Biochemist: A leucine near the N-terminus of our target, NifX from Rhodobacter capsulatus, sits surrounded by side chains of an 88-residue minibinder.

The target is: MSRTLRLVEPAGPAPGEKPLRVAIASNDLENLDAHFGSARQIAVYEVWKTGARFVEVHQFSSATDQKGRHDELEDRIGPKLEALSGCTLVFALAVGGPSAARMVRAGMHPIKRKEPEPISAVIEQVQVMLNGTPPPFLRKVLGTWEKPDFTADFEEEEV

The starting binder is: SISPDVREDILKNIIELAKKGTALTPTIESDNKEYIRDFVRYLGERLGVDLPAEIDENNTSTVKLPLYVLLRAARVAEEDLAKLRAAQ

This is the structural model for those sequences.
Amino acid sequence: MSRTLRLVEPAGPAPGEKPLRVAIASNDLENLDAHFGSARQIAVYEVWKTGARFVEVHQFSSATDQKGRHDELEDRIGPKLEALSGCTLVFALAVGGPSAARMVRAGMHPIKRKEPEPISAVIEQVQVMLNGTPPPFLRKVLGTWEKPDFTADFEEEEV
Amino acid sequence: SISPDVREDILKNIIELAKKGTALTPTIESDNKEYIRDFVRYLGERLGVDLPAEIDENNTSTVKLPLYVLLRAARVAEEDLAKLRAAQ
């Protein structure tokens, strides 16, 4: 018999449903467990009301490989933001103010969590939001544009 | 207990599966029941997980696992594949 392993095709989003691209700072790939600035890995998922799928993981150089020189020569946040192009939500344990401002200008909304938690729990939280009444900034992304409302941005910076 | 050529195939398959979009609890299937048993054995050895496979003697066998297990398995498999190739 041929030695083959295959993934069973998961159910996709409903016709016309646009998946939300969600980035999660996760060094262990099990948990949201990292600060955005120091994360060595950021996983990207597409999330919709009834499901989600893994898209990719981006790996980044550790800040410690340049011991005391990392900020002299290059911007370590820019490459992360470029890699996450198309993501709407960015989950991390911490996001610095300047990084958060750059994310928002790029159309990404940082969401901080005080404690590590499973990636599955993060995705469930997004699904609860999608199935209920999404904050205005998500309605904008999901194609239900009505009005800008920045109240949700303050909630993103809080757990 | 897993022969070297079967082990190498497992490593390659894991790495390829982890590159594809998949559910949060992927189902992996194989028509080769012995191979999926070897896959589960590899995961047990390297990650310490105990994943029951649904073996079908006549059709496709399956195993479900949390996605993070598959992603960790791919990282470990890349390391193991590199070591295997360096020894040859």

How do they meet?

Structural biologist: That leucine is target L5, contacted by binder N13, L17, I28, Y35 and F39. The binder's strand pairs with the target's N-terminal segment, while its third helix rests against target L29, E30, Y45 and F54. All structures and effects on binding here are computed predictions, not measurements. Each mutant is compared with the parent, meaning the best binder so far.

Biochemist: Binder K19, in the first helix, has no steady target contact. Does K19E improve binding, or is it a liability?

Structural biologist: It improves predicted binding, and this mutant becomes the parent. E19 makes no steady contact either. Binder Y68 gains packing against target L29, while binder K20 and T22 leave target L7. The charge reversal may act indirectly, but the contacts don't establish how.

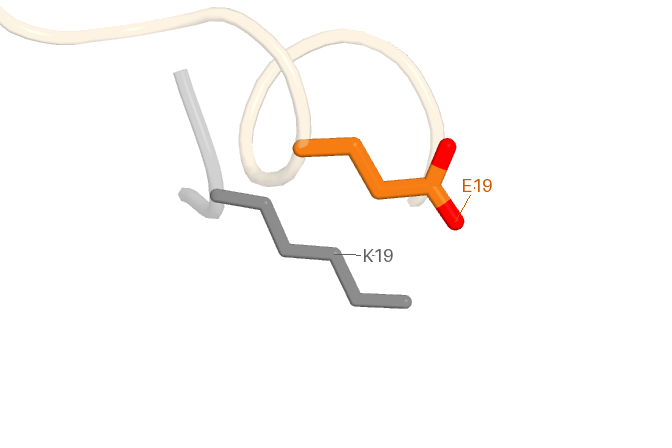
K19E, with the old side chain gray and the new one orange; target residues, blue in close-ups, are too distant to appear. The close-ups each come from a single predicted structure, whose polar contacts are dashed; the discussion ignores those that don't recur across predictions.

Biochemist: Binder Y35, in the second helix, lies against target R3, T4 and L5. Say whether Y35F raises binding.

Structural biologist: It doesn't; it lowers predicted binding. Phenylalanine keeps those neighbours without the hydroxyl, but the salt bridge from binder D5 to target R3 and the hydrogen bond from binder Y68 to target E30 disappear. Local packing doesn't explain the drop.

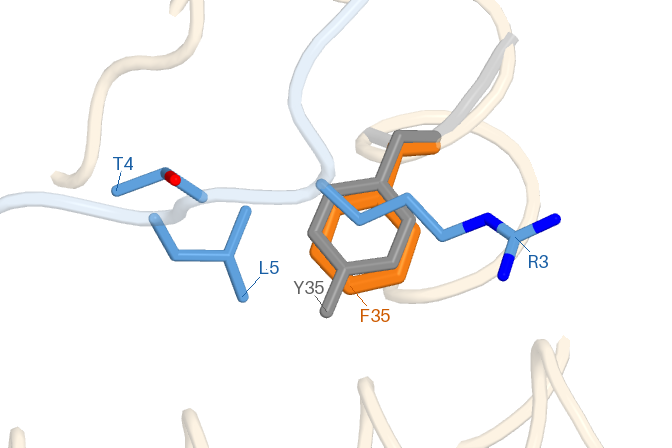
Y35F beside target R3, T4 and L5, with the old binder laid onto the new pose.

Biochemist: Binder N13, in the first helix, touches target L5. Any binding penalty from N13Q?

Structural biologist: None is predicted, and no bonus either, so N13 stays. The longer amide hydrogen-bonds to the backbone of target R3 and L5. Losses elsewhere, including binder L24's contact with target A52, may offset that.

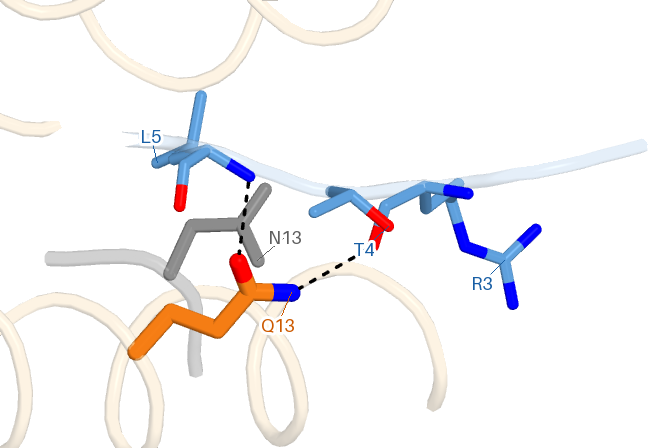
N13Q with target R3, T4 and L5.

Biochemist: Binder Y68, in the third helix, packs against target L29 and E30 and hydrogen-bonds to the latter. Does Y68R help binding, or is it a liability?

Structural biologist: It's a large predicted liability. Arginine still touches target E30 but forms no salt bridge, and both the hydrogen bond and the L29 contact go. An opposite charge apparently cannot replace a well-seated ring with a polar tip.

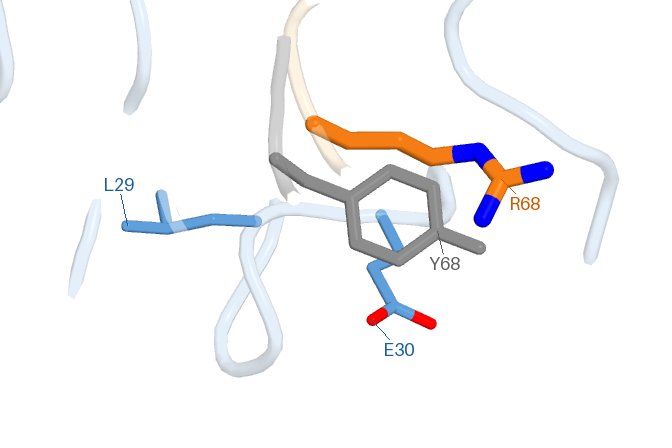
Y68R with target L29 and E30.

Biochemist: One turn along, binder R72 forms a salt bridge with target E30. Say whether R72N raises binding.

Structural biologist: It doesn't; predicted binding is flat, and R72 stays. Asparagine only grazes target D28 and L29. The bridge seems dispensable, perhaps because water competes well for those charges.

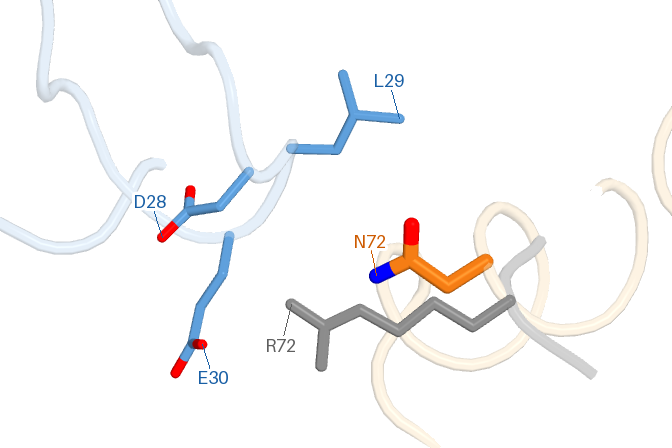
R72N with target D28, L29 and E30.

Biochemist: Binder loop residue T22 touches target R53 and shares a backbone hydrogen bond with target F54. Any penalty from T22L?

Structural biologist: None in the prediction, but no bonus, so the parent stands. Leucine trades target R53 for L7 and keeps the backbone bond, which needs no particular side chain and may explain the tolerance.

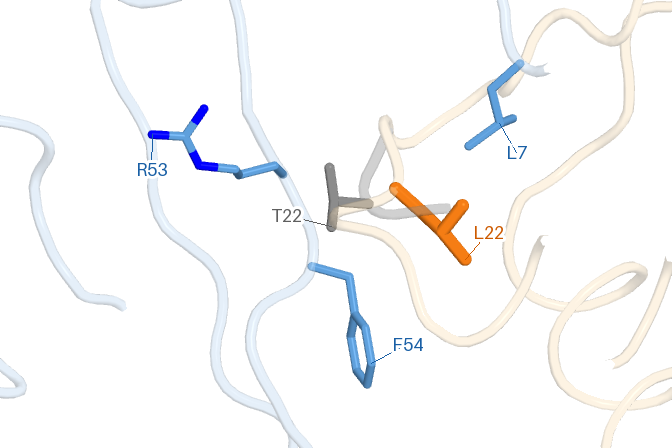
T22L with target L7, R53 and F54.

Biochemist: Binder strand residue E29 touches target R6 and V8, holding R6 by both a backbone hydrogen bond and a salt bridge. Does E29H improve binding, or is it a liability?

Structural biologist: It's a predicted liability against this parent. Histidine keeps the backbone pairing and the target V8 contact, but an ordinary hydrogen bond replaces the salt bridge. Lost charge pairing may contribute, though binder N32 and Y68 also lose hydrogen bonds.

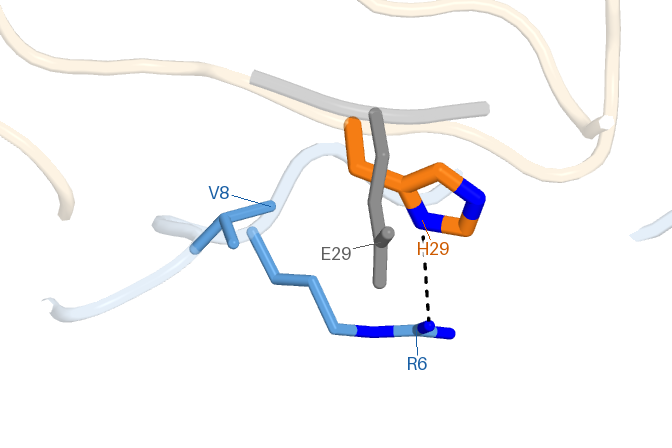
E29H with target R6 and V8.

Biochemist: Binder V6, early in the first helix, rests against target R3. Say whether V6Y raises binding.

Structural biologist: It doesn't; computed binding falls. Tyrosine still contacts target R3, but binder D5 loses its salt bridge to that arginine. The bulky ring may disturb the way R3 is held.

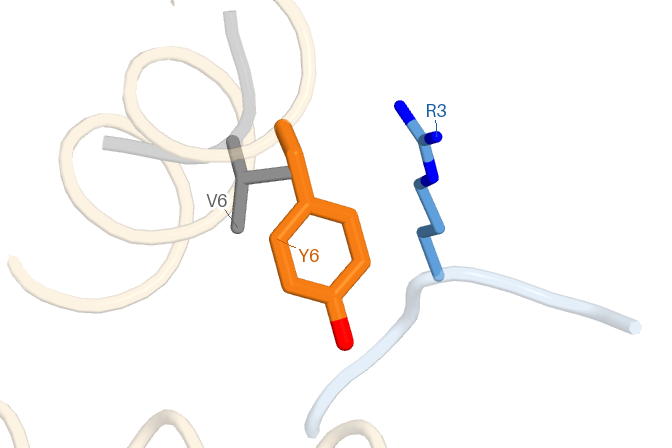
V6Y with target R3.

Biochemist: Binder N32, in the loop after the strand, touches target M1 and hydrogen-bonds to the backbone of M1 and S2. Any binding penalty from N32S?

Structural biologist: Yes, a predicted penalty. Serine still touches target M1 but makes neither hydrogen bond. It is probably too short to secure the target's N-terminus as the amide does.

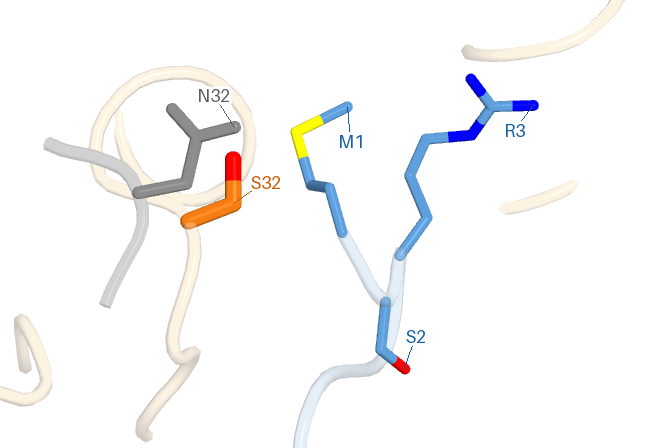
N32S with target M1, S2 and R3.

Biochemist: Back to binder Y68, with its ring against target L29 and E30. Is Y68Q an improvement or a liability?

Structural biologist: A severe liability, as modelled. The binder shifts, and glutamine touches and hydrogen-bonds to target S120 instead. Binder T22 switches its backbone partner from target F54 to A52. Taken with Y68R, this suggests that flexible polar side chains cannot reproduce the ring's packing.

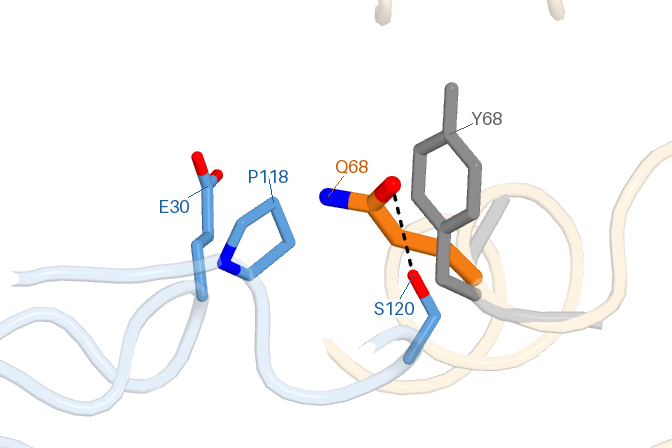
Y68Q with target E30, P118 and S120, the old binder laid onto the new pose.

Biochemist: Binder loop residue L24 nestles among target Y45, A52 and I123. Say whether L24S raises binding.

Structural biologist: It doesn't; predicted binding drops sharply. The mutant cannot be placed reliably on the target, so there are no new contacts to interpret. A small polar serine probably leaves this hydrophobic patch unfilled, removing an anchor.

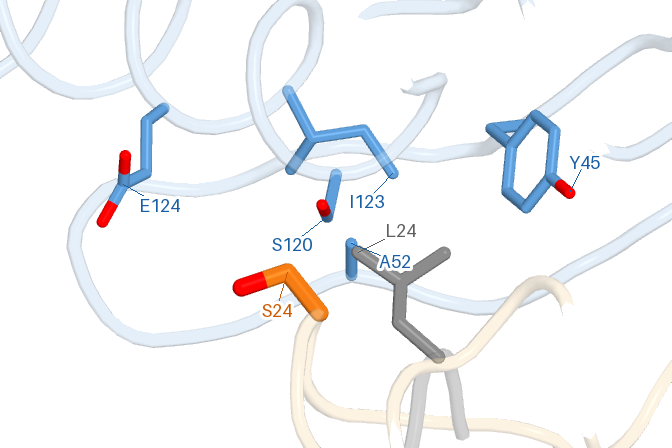
L24S with target Y45, A52, S120, I123 and E124.

Biochemist: Binder L17, in the first helix, lies across target L5, R6 and L7. Any penalty from L17M?

Structural biologist: Neither penalty nor bonus is expected, so L17 stays. Methionine loses target R6 but still reaches L5 and L7. A similarly sized hydrophobic side chain seems sufficient to cover those leucines.

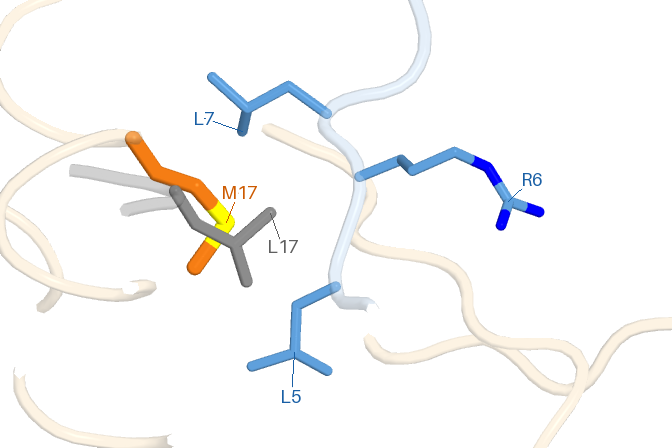
L17M with target L5, R6 and L7.

Biochemist: Binder G21, in the loop after the first helix, only brushes target L7. Does G21A improve binding, or is it a liability?

Structural biologist: It improves predicted binding and joins K19E in the parent. The added methyl group packs against target L7, while binder L24 exchanges target A52 for S120. Extra hydrophobic contact is a plausible reason, and alanine may also restrain the loop.

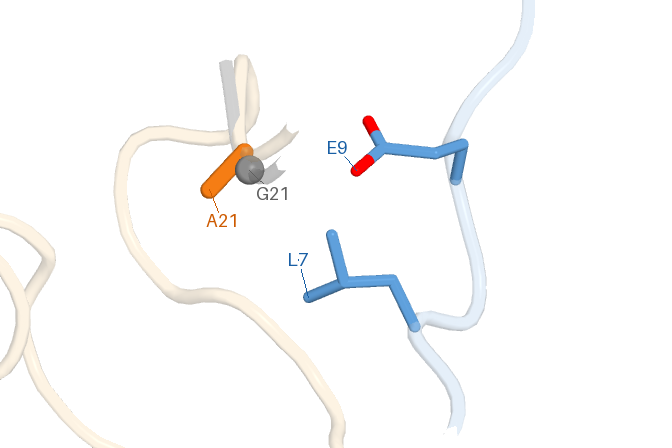
G21A with target L7 and E9.

Biochemist: In this parent, binder E29 still touches target V8 and forms its salt bridge with target R6. Say whether E29H raises binding here.

Structural biologist: It doesn't; predicted binding is flat, and E29 stays. Histidine again keeps the backbone pairing and hydrogen-bonds to target R6. Binder D31 also loses its bridge to R6, so charge pairing there seems not to be essential. The mutation's cost depends on the parent, for reasons the contacts leave unclear.

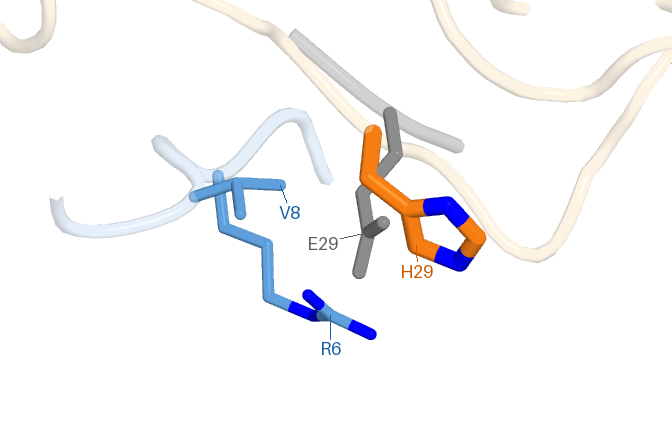
E29H with target R6 and V8.

Biochemist: Next door on the strand, binder I28 contacts target L5. Any binding penalty from I28V?

Structural biologist: None is computed, nor any bonus, so I28 stays. Valine still touches target L5. Both side chains are hydrophobic and beta-branched, which suits a strand and probably makes them interchangeable here.

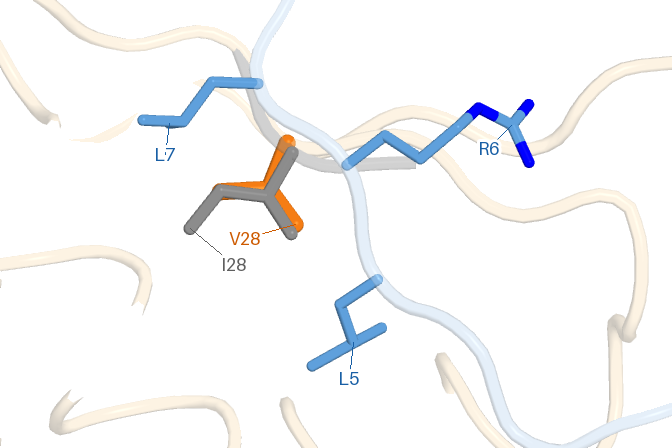
I28V with target L5, R6 and L7.

Biochemist: Binder Y35 still spans target R3, T4 and L5. Does Y35E help binding or hurt it?

Structural biologist: It hurts predicted binding. Glutamate keeps target T4 and L5 but loses R3. That arginine also parts from binder D5, V6 and D9 and pairs with binder E16 instead. The added charge may upset the arrangement around it.

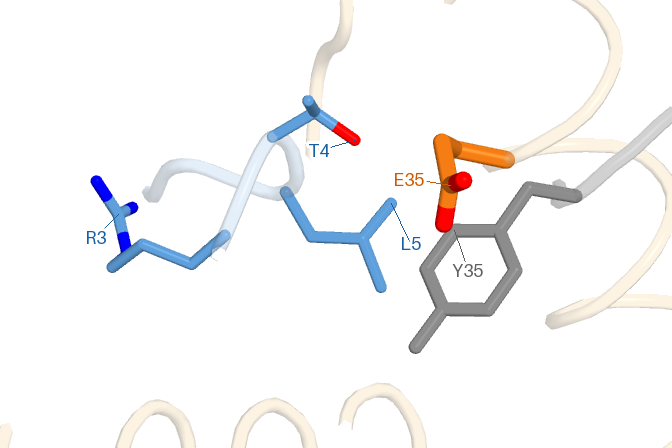
Y35E with target R3, T4 and L5.

Biochemist: At the same position, facing the same target stretch, say whether Y35L raises binding.

Structural biologist: It doesn't; modelled binding is level, and Y35 stays. Leucine touches target R3, T4 and L5, so neither ring nor hydroxyl appears indispensable. The contacts don't explain why leucine is tolerated and phenylalanine costly, though those mutants have different parents.

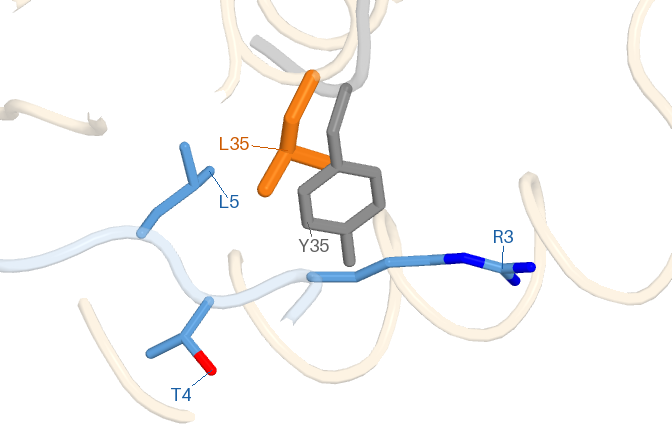
Y35L with target R3, T4 and L5.

Biochemist: Binder V76, in the third helix, makes no lasting contact with the target. Any penalty from V76I?

Structural biologist: None; it's a predicted bonus, and the parent takes it on. Isoleucine has no steady target contact either, so the interface offers no explanation. It might improve the binder's own packing or suit the helix better than valine.

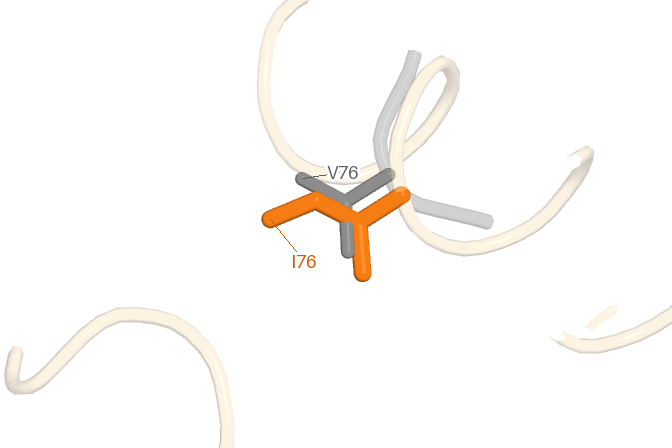
V76I, with no target residue near enough to be drawn.

Biochemist: Binder L24 now sits against target Y45, S120 and I123. Does L24V improve binding, or is it a liability?

Structural biologist: It's a major predicted liability. Valine keeps the same neighbours, but binder T22, L67 and Y68 lose contact with target R53, Y45 and L29, respectively. The shorter, beta-branched side chain may reach the patch only by distorting its surroundings. Together with L24S, this suggests that shape matters as well as hydrophobicity.

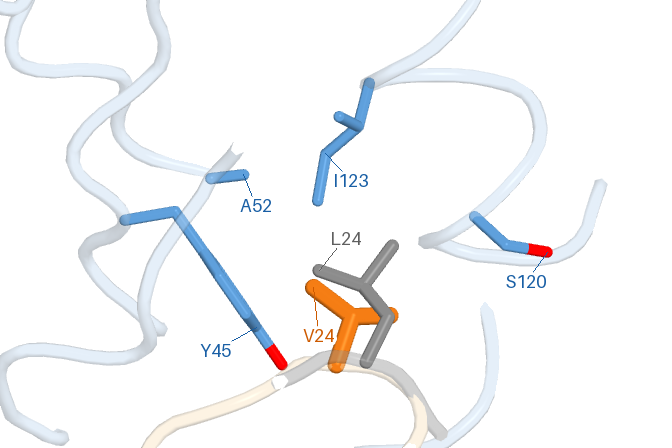
L24V with target Y45, A52, S120 and I123.

Biochemist: Which design comes out best overall?

Structural biologist: K19E/G21A/V76I, which is predicted to bind far better than the start and has a confidently modelled interface. Of its mutated residues, only A21 steadily touches the target.

Its sequence is: SISPDVREDILKNIIELAEKATALTPTIESDNKEYIRDFVRYLGERLGVDLPAEIDENNTSTVKLPLYVLLRAARIAEEDLAKLRAAQ

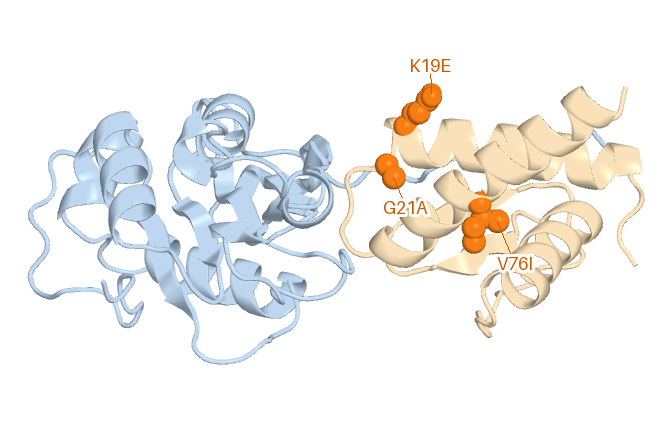
The final complex, with the target pale blue, the binder pale orange and side chains that differ from the start as orange spheres.

Biochemist: So what does this target want from a binder?

Structural biologist: Above all, the predictions favor leucine at binder position 24, against target Y45 and I123, and tyrosine at 68, against target L29 and E30. Along the target's N-terminal segment, they favor a paired binder strand, asparagine at 32 to hydrogen-bond to the backbone, and hydrophobic cover for target L5 and L7. That cover comes from leucine or methionine at binder position 17, alanine at 21, isoleucine or valine at 28, and tyrosine or leucine at 35.

Binder positions 22 and 72 look more forgiving, and glutamate is the safer choice at 29. Binder E19 and I76 are favored too, presumably for indirect effects. The predictions argue most strongly against serine or valine at binder position 24 and arginine or glutamine at 68. They also disfavor shortening binder N32 to serine and, around target R3, placing tyrosine at binder position 6 or either glutamate or phenylalanine at 35.